# Substitutions in a minibinder against a DUF5791 family protein

The target was a DUF5791 family protein from Halorubellus.

Target sequence: MFHDQRHDVDGLSVDDLRAEYAQDLAAVVESHGVDAVVDATGLDRDAVERLADADLPEGLSLADAAAVLSLKDGVADPDTVVEIACDHLLLGMTTGVMDVDAVESDLAIELDAKEVQQKIERRAPMSFDEYVHIQHVIASRQR

Starting binder sequence: DDELDDWEQYWLNALEALDEILEELDEDDSDDYSDDGEPFIRQVLRVRGRLERRLRRYRRRRRR

All complex structures were predicted, and effects on binding were computed from their interfaces rather than measured.

## Q43L and V47I

Together, Q43L and V47I gave a large predicted loss against the starting design, which remained the baseline. In the binder's second helix, Q43 had hydrogen-bonded to target T94 and the M98 backbone, while V47 lay against target L90. The variant could not be placed reliably on the target. Leucine cannot make glutamine's side-chain hydrogen bonds, but either substitution could have been responsible.

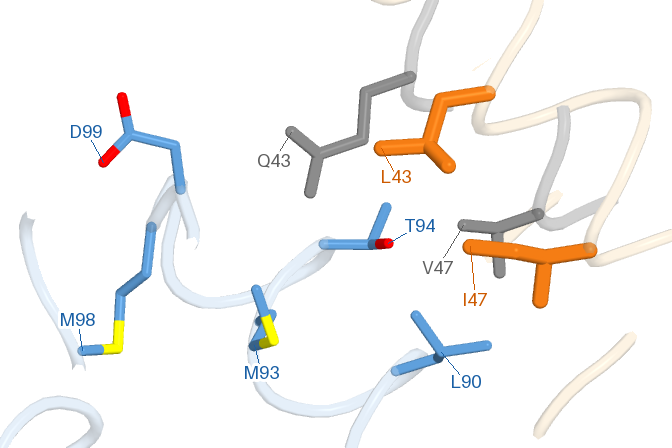
Q43L and V47I, with old side chains in gray, new ones in orange and target L90, M93, T94, M98 and D99 in blue. The close-ups each come from a single predicted structure, whose polar contacts are dashed; the text goes by what most predictions agree on, which may be fewer bonds.

## L51F

L51F was predicted to be advantageous and became the baseline. Leucine at this second-helix position had touched only target D87, whereas phenylalanine also reached L90 and L91. The larger ring probably covered more of that hydrophobic surface. Nearby, binder R50 gained a salt bridge to target D87, and binder R54 lost its packing against target E83.

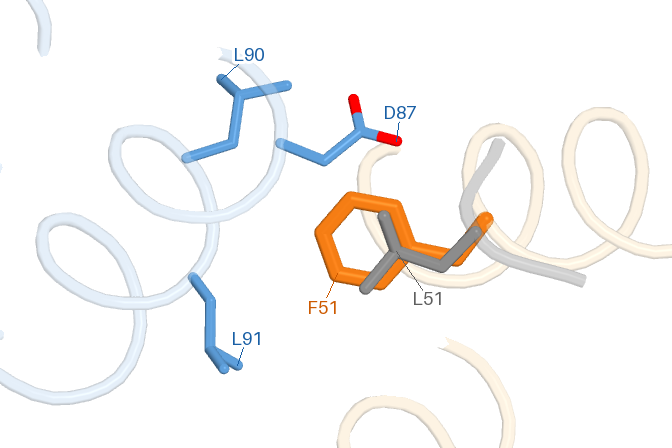
L51F beside target D87, L90 and L91.

## F51V

The predicted effect of F51V was strongly negative, so F51 stayed. The ring had rested on target D87, L90 and L91, and with valine no dependable binding arrangement emerged. The order of phenylalanine over leucine over valine suggested that this site rewarded hydrophobic bulk and reach.

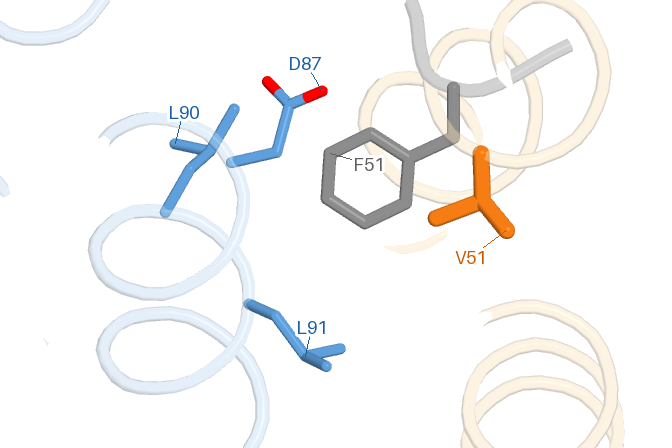
F51V with target D87, L90 and L91.

## D32R

D32R was predicted to be neutral and was not kept. Neither side chain at this binder loop position made lasting contact with the target, which probably explained why reversing the charge mattered little. Binder D35 came near the like-charged target D99 without evident cost.

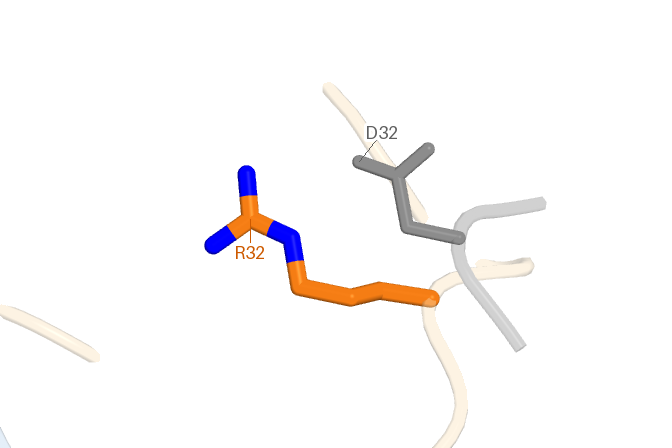
D32R, with no target residue close enough to be drawn.

## Q43F

Q43F produced a predicted gain and was carried forward. Glutamine's hydrogen bond to the target M98 backbone gave way to ring packing against target L90, M93 and T94, a largely nonpolar patch that plausibly suited an aromatic side chain better. Binder I21 and V47 also gained contact with target T94. At the other end of the site, binder W7 met target T80 but lost V81 and its hydrogen bond to the G74 backbone.

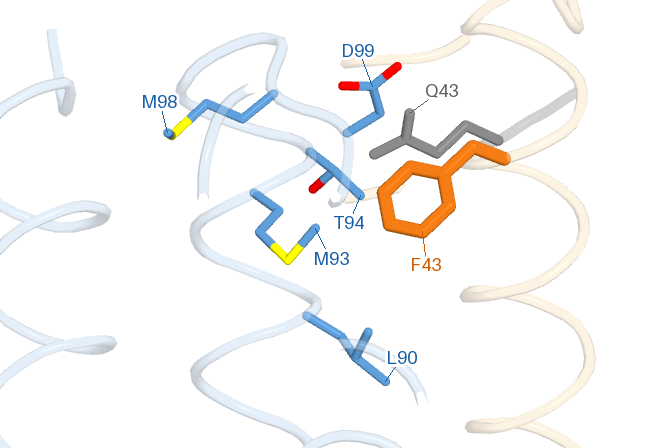
Q43F among target L90, M93, T94, M98 and D99.

## I21T

I21T was predicted to be tolerated, leaving the baseline unchanged. In the binder's first helix, isoleucine had leaned on target T94, while the smaller threonine only grazed T94 and T95. That packing appeared to contribute little.

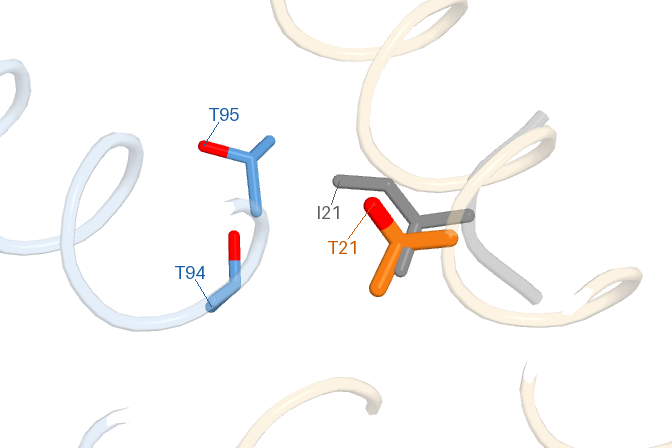
I21T next to target T94 and T95.

## F40H and R54Y

The variant carrying F40H and R54Y was expected to be a much weaker binder and was dropped. Both positions lay in the second helix. F40 had packed against target T94 and V97, but histidine held no stable contact. R54 had formed salt bridges with target E83 and D87, whereas tyrosine lay against I84 and D87 and hydrogen-bonded to the latter. The binder also shifted on the target. Lost hydrophobic packing and lost charge pairing were both plausible causes and could not be separated.

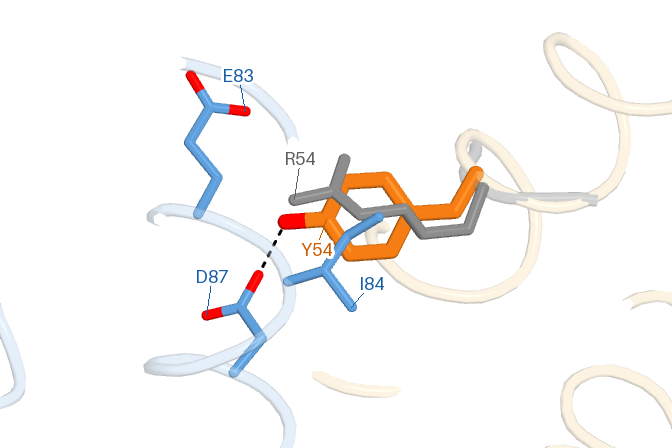
R54Y near target E83, I84 and D87, with the old binder laid onto the new pose.

## F43E and R50H

Combining F43E with R50H was predicted to be damaging, and neither was kept. Glutamate gave up the ring's contacts with target L90, M93 and T94, as might be expected of a charge facing a nonpolar patch. Further along the second helix, R50 had formed a salt bridge to target D87, touched L90 and E121, and hydrogen-bonded to the E121 backbone. Histidine offered only a hydrogen bond to D87. Binder F40 and V44 also lost contact with target T94, so the disturbance spread beyond the substituted pair.

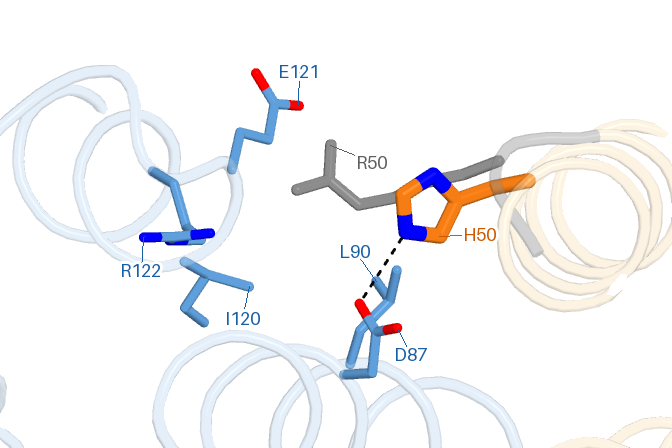
R50H with target D87, L90, I120, E121 and R122.

## W11Y and Y58D

W11Y with Y58D brought no clear predicted change, and the baseline stood. In the first helix, tyrosine preserved tryptophan's contact with target I84 and hydrogen bond to D87, while its other packing moved from E83 to D87. Late in the second helix, aspartate lost the hydrogen bonds of binder Y58 to target T80 and E83. The two effects could have been small or could have cancelled.

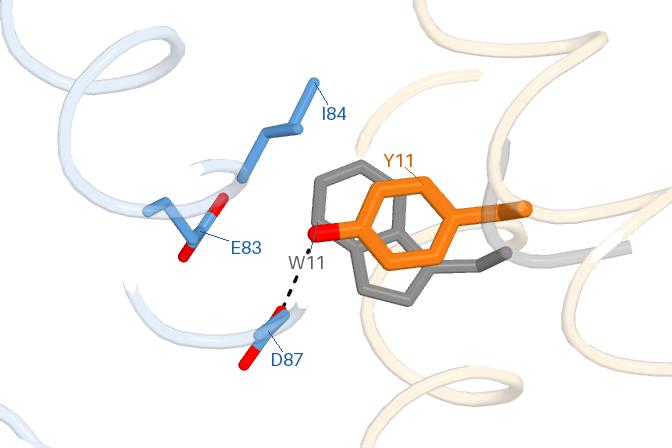
W11Y beside target E83, I84 and D87.

## R50L

The predicted effect of R50L was neutral, so arginine remained. Leucine rested against target D87 but lacked the salt bridge and the contacts with target L90 and E121. Despite its many interactions, binder R50 seemed to add little overall, perhaps because polar contacts must repay the cost of displacing water.

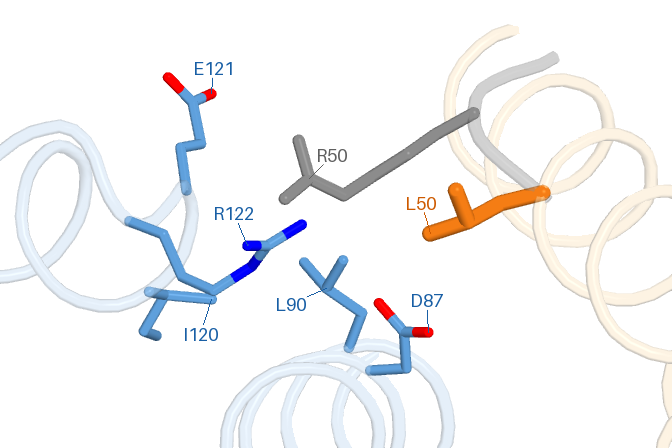
R50L with target D87, L90, I120, E121 and R122.

## Y10E

Y10E led to a large predicted loss and was discarded. From the first helix, tyrosine had packed against target H3, I84 and H88 and hydrogen-bonded to both the side chain and backbone of H88. Glutamate touched and hydrogen-bonded to H3 alone, and it sat near the acidic target D4. Removing the ring while adding charge repulsion probably accounted for the result.

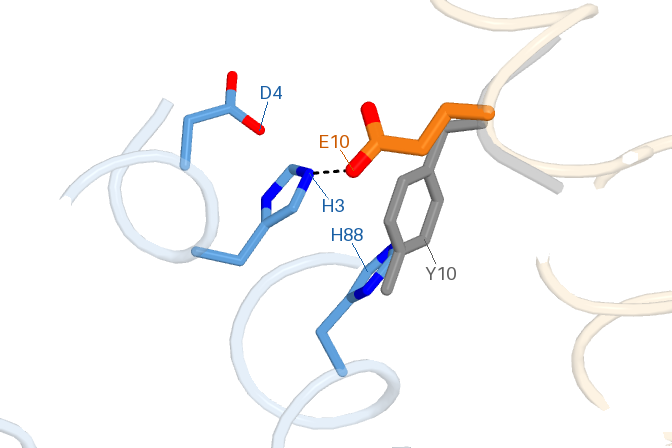
Y10E near target H3, D4 and H88, with the old binder laid onto the new pose.

## L4E

L4E was predicted to be tolerated but was not adopted. Neither residue, near the start of the binder's first helix, engaged the target consistently, so there was apparently little for the charge to disrupt.

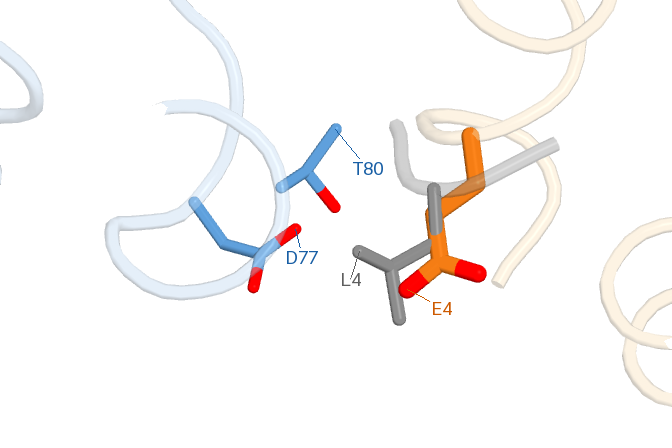
L4E with target D77 and T80.

## W11Y

On its own, W11Y had a positive predicted effect and joined the baseline. Tyrosine again packed against target I84 and D87 in place of E83 and I84, keeping the hydrogen bond to D87. The smaller ring may have fitted better, although the contacts did not clearly explain the gain, and binder W7 lost its packing against target T80 and I84. Comparison with the earlier pair suggested that Y58D had masked this benefit.

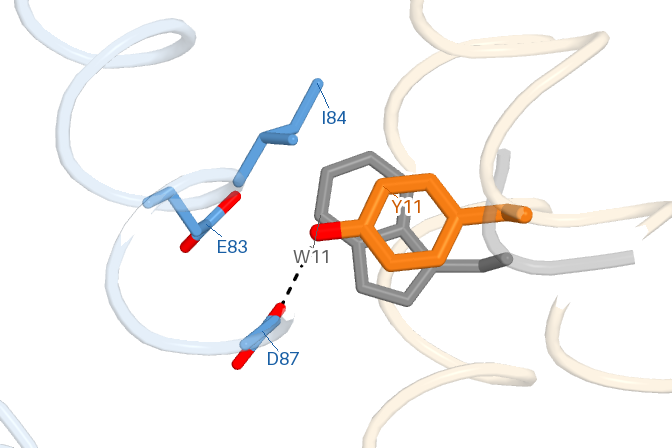
W11Y with target E83, I84 and D87.

## E3L and E8I

With E3L and E8I, the variant was expected to be a stronger binder, and both were kept. Neither first-helix glutamate had held a steady target contact. The new L3 reached target A76, while I8 still had no regular partner. Binder W7 gained packing against target M1, A76 and T80, and binder D6 no longer sat near target D4, though binder Y10 lost its hydrogen bond to the target H88 backbone. Extra nonpolar contact and less negative charge facing an acidic target may both have helped, but neither substitution was tested alone.

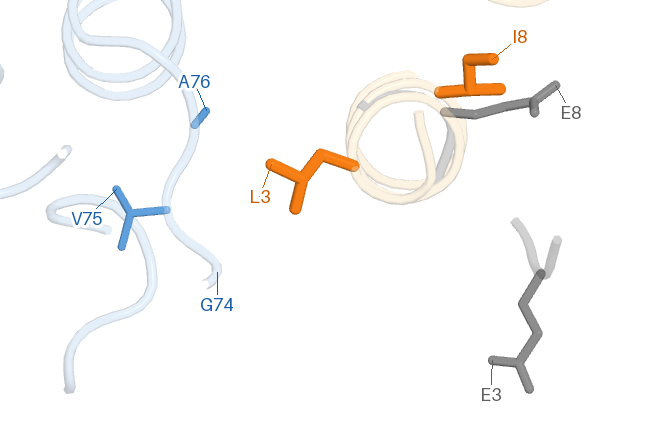
E3L and E8I with target G74, V75 and A76, with the old binder laid onto the new pose.

## G49E

G49E left predicted binding essentially unchanged and was not retained. Although the position lay in the second helix among interface residues, neither glycine nor glutamate made persistent contact with the target.

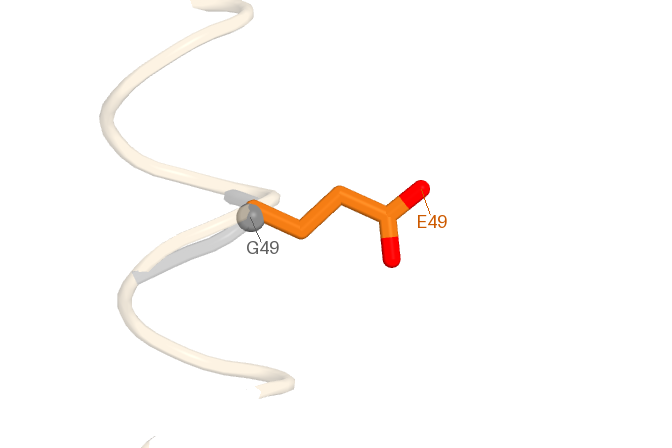
G49E, with no target residue near enough to be shown.

## P39S and R50I

P39S and R50I were predicted to be tolerated together, and the baseline was unchanged. In the binder's loop, proline had made no stable contact, and serine only brushed target D99. Isoleucine gave up arginine's salt bridge to target D87 and its hold on E121, scarcely reaching D87 and L90. Binder F51 gained packing against target L90, which may have compensated.

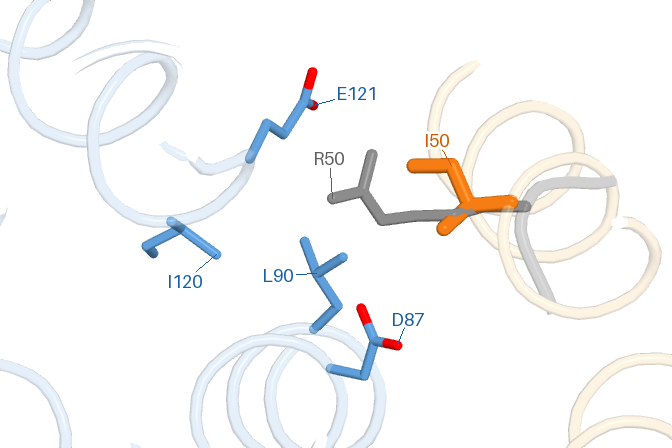
R50I beside target D87, L90, I120 and E121.

## L22I and R50I

Pairing L22I with R50I gave neither a predicted gain nor a loss, and the pair was set aside. Position 22 in the first helix had no lasting target contact with either side chain. I50 again only skimmed target D87 and L90. Binder F51 picked up target L90, while binder Y10 lost target H3.

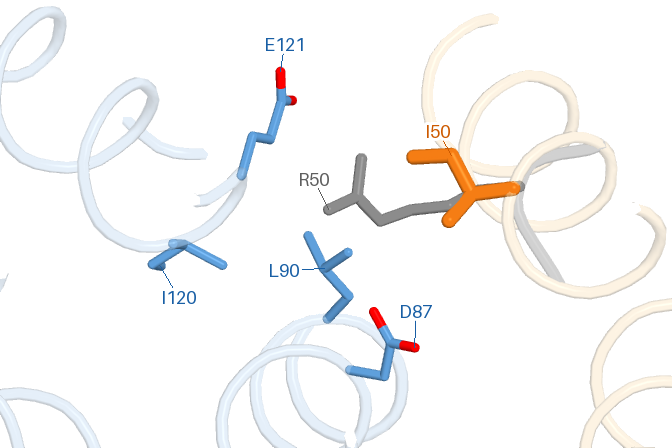
R50I near target D87, L90, I120 and E121.

## F43S

The predicted effect of F43S was negative, so phenylalanine stayed. Serine kept none of the packing against target L90, M93 and T94, and binder V47 lost target T94 as well. This single substitution supported the inference that the patch favored a large nonpolar ring over a polar side chain.

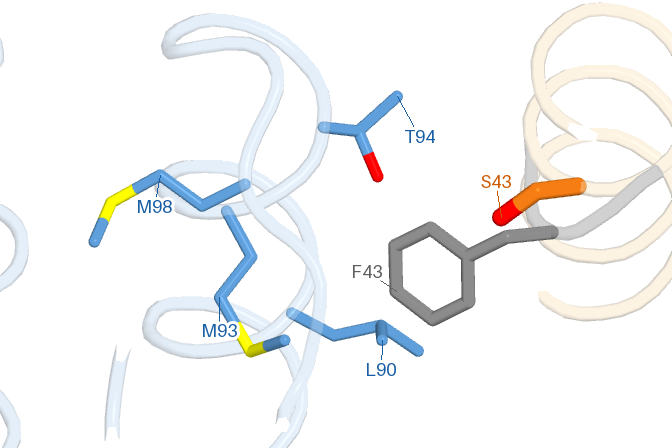
F43S with target L90, M93, T94 and M98.

## R50I

R50I alone was predicted to be neutral and was not carried forward. Arginine's salt bridge to target D87 and contacts with L90 and E121 were reduced to glancing contact with D87 and L90. As with leucine, those interactions appeared dispensable.

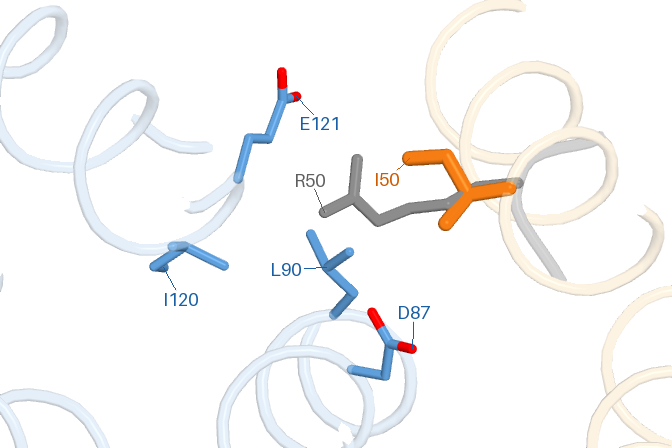
R50I with target D87, L90, I120 and E121.

## The final design

The best design carried E3L, E8I, W11Y, Q43F and L51F. It showed a large predicted gain over the start, with a confidently modelled interface.

Final binder sequence: DDLLDDWIQYYLNALEALDEILEELDEDDSDDYSDDGEPFIRFVLRVRGRFERRLRRYRRRRRR

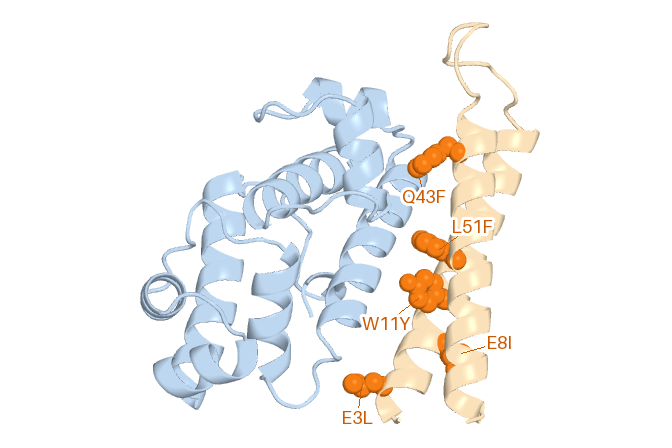
The final complex, with the target in pale blue, the binder in pale orange and side chains that differ from the start as orange spheres.

## What the predictions favored

The predictions favored two binder helices presenting aromatic side chains to the target's helical stretch from E83 to T95. Phenylalanine was the best residue tried at binder position 43, against target L90, M93 and T94, and at position 51, against target D87 and L91. Tyrosines at binder positions 10 and 11 combined packing with hydrogen bonds to target H88 and D87, respectively. Binder W7 and F40 covered opposite ends of the site, and nonpolar residues at binder positions 3 and 8 were favored as a pair.

Target E83 and D87 were met by binder R54, with binder R57 and Y58 also engaging E83. Basic or hydrogen-bonding side chains seemed suitable there, though R54 and Y58 were changed only in paired substitutions and R57 was never varied. Binder position 50 accepted leucine or isoleucine, and positions 4, 21, 22, 32, 39 and 49 tolerated the substitutions tried.

The predictions argued against a small or polar residue at binder position 43, a small one at 51, an acidic one at 10 beside target D4, and giving up F40 and R54 together.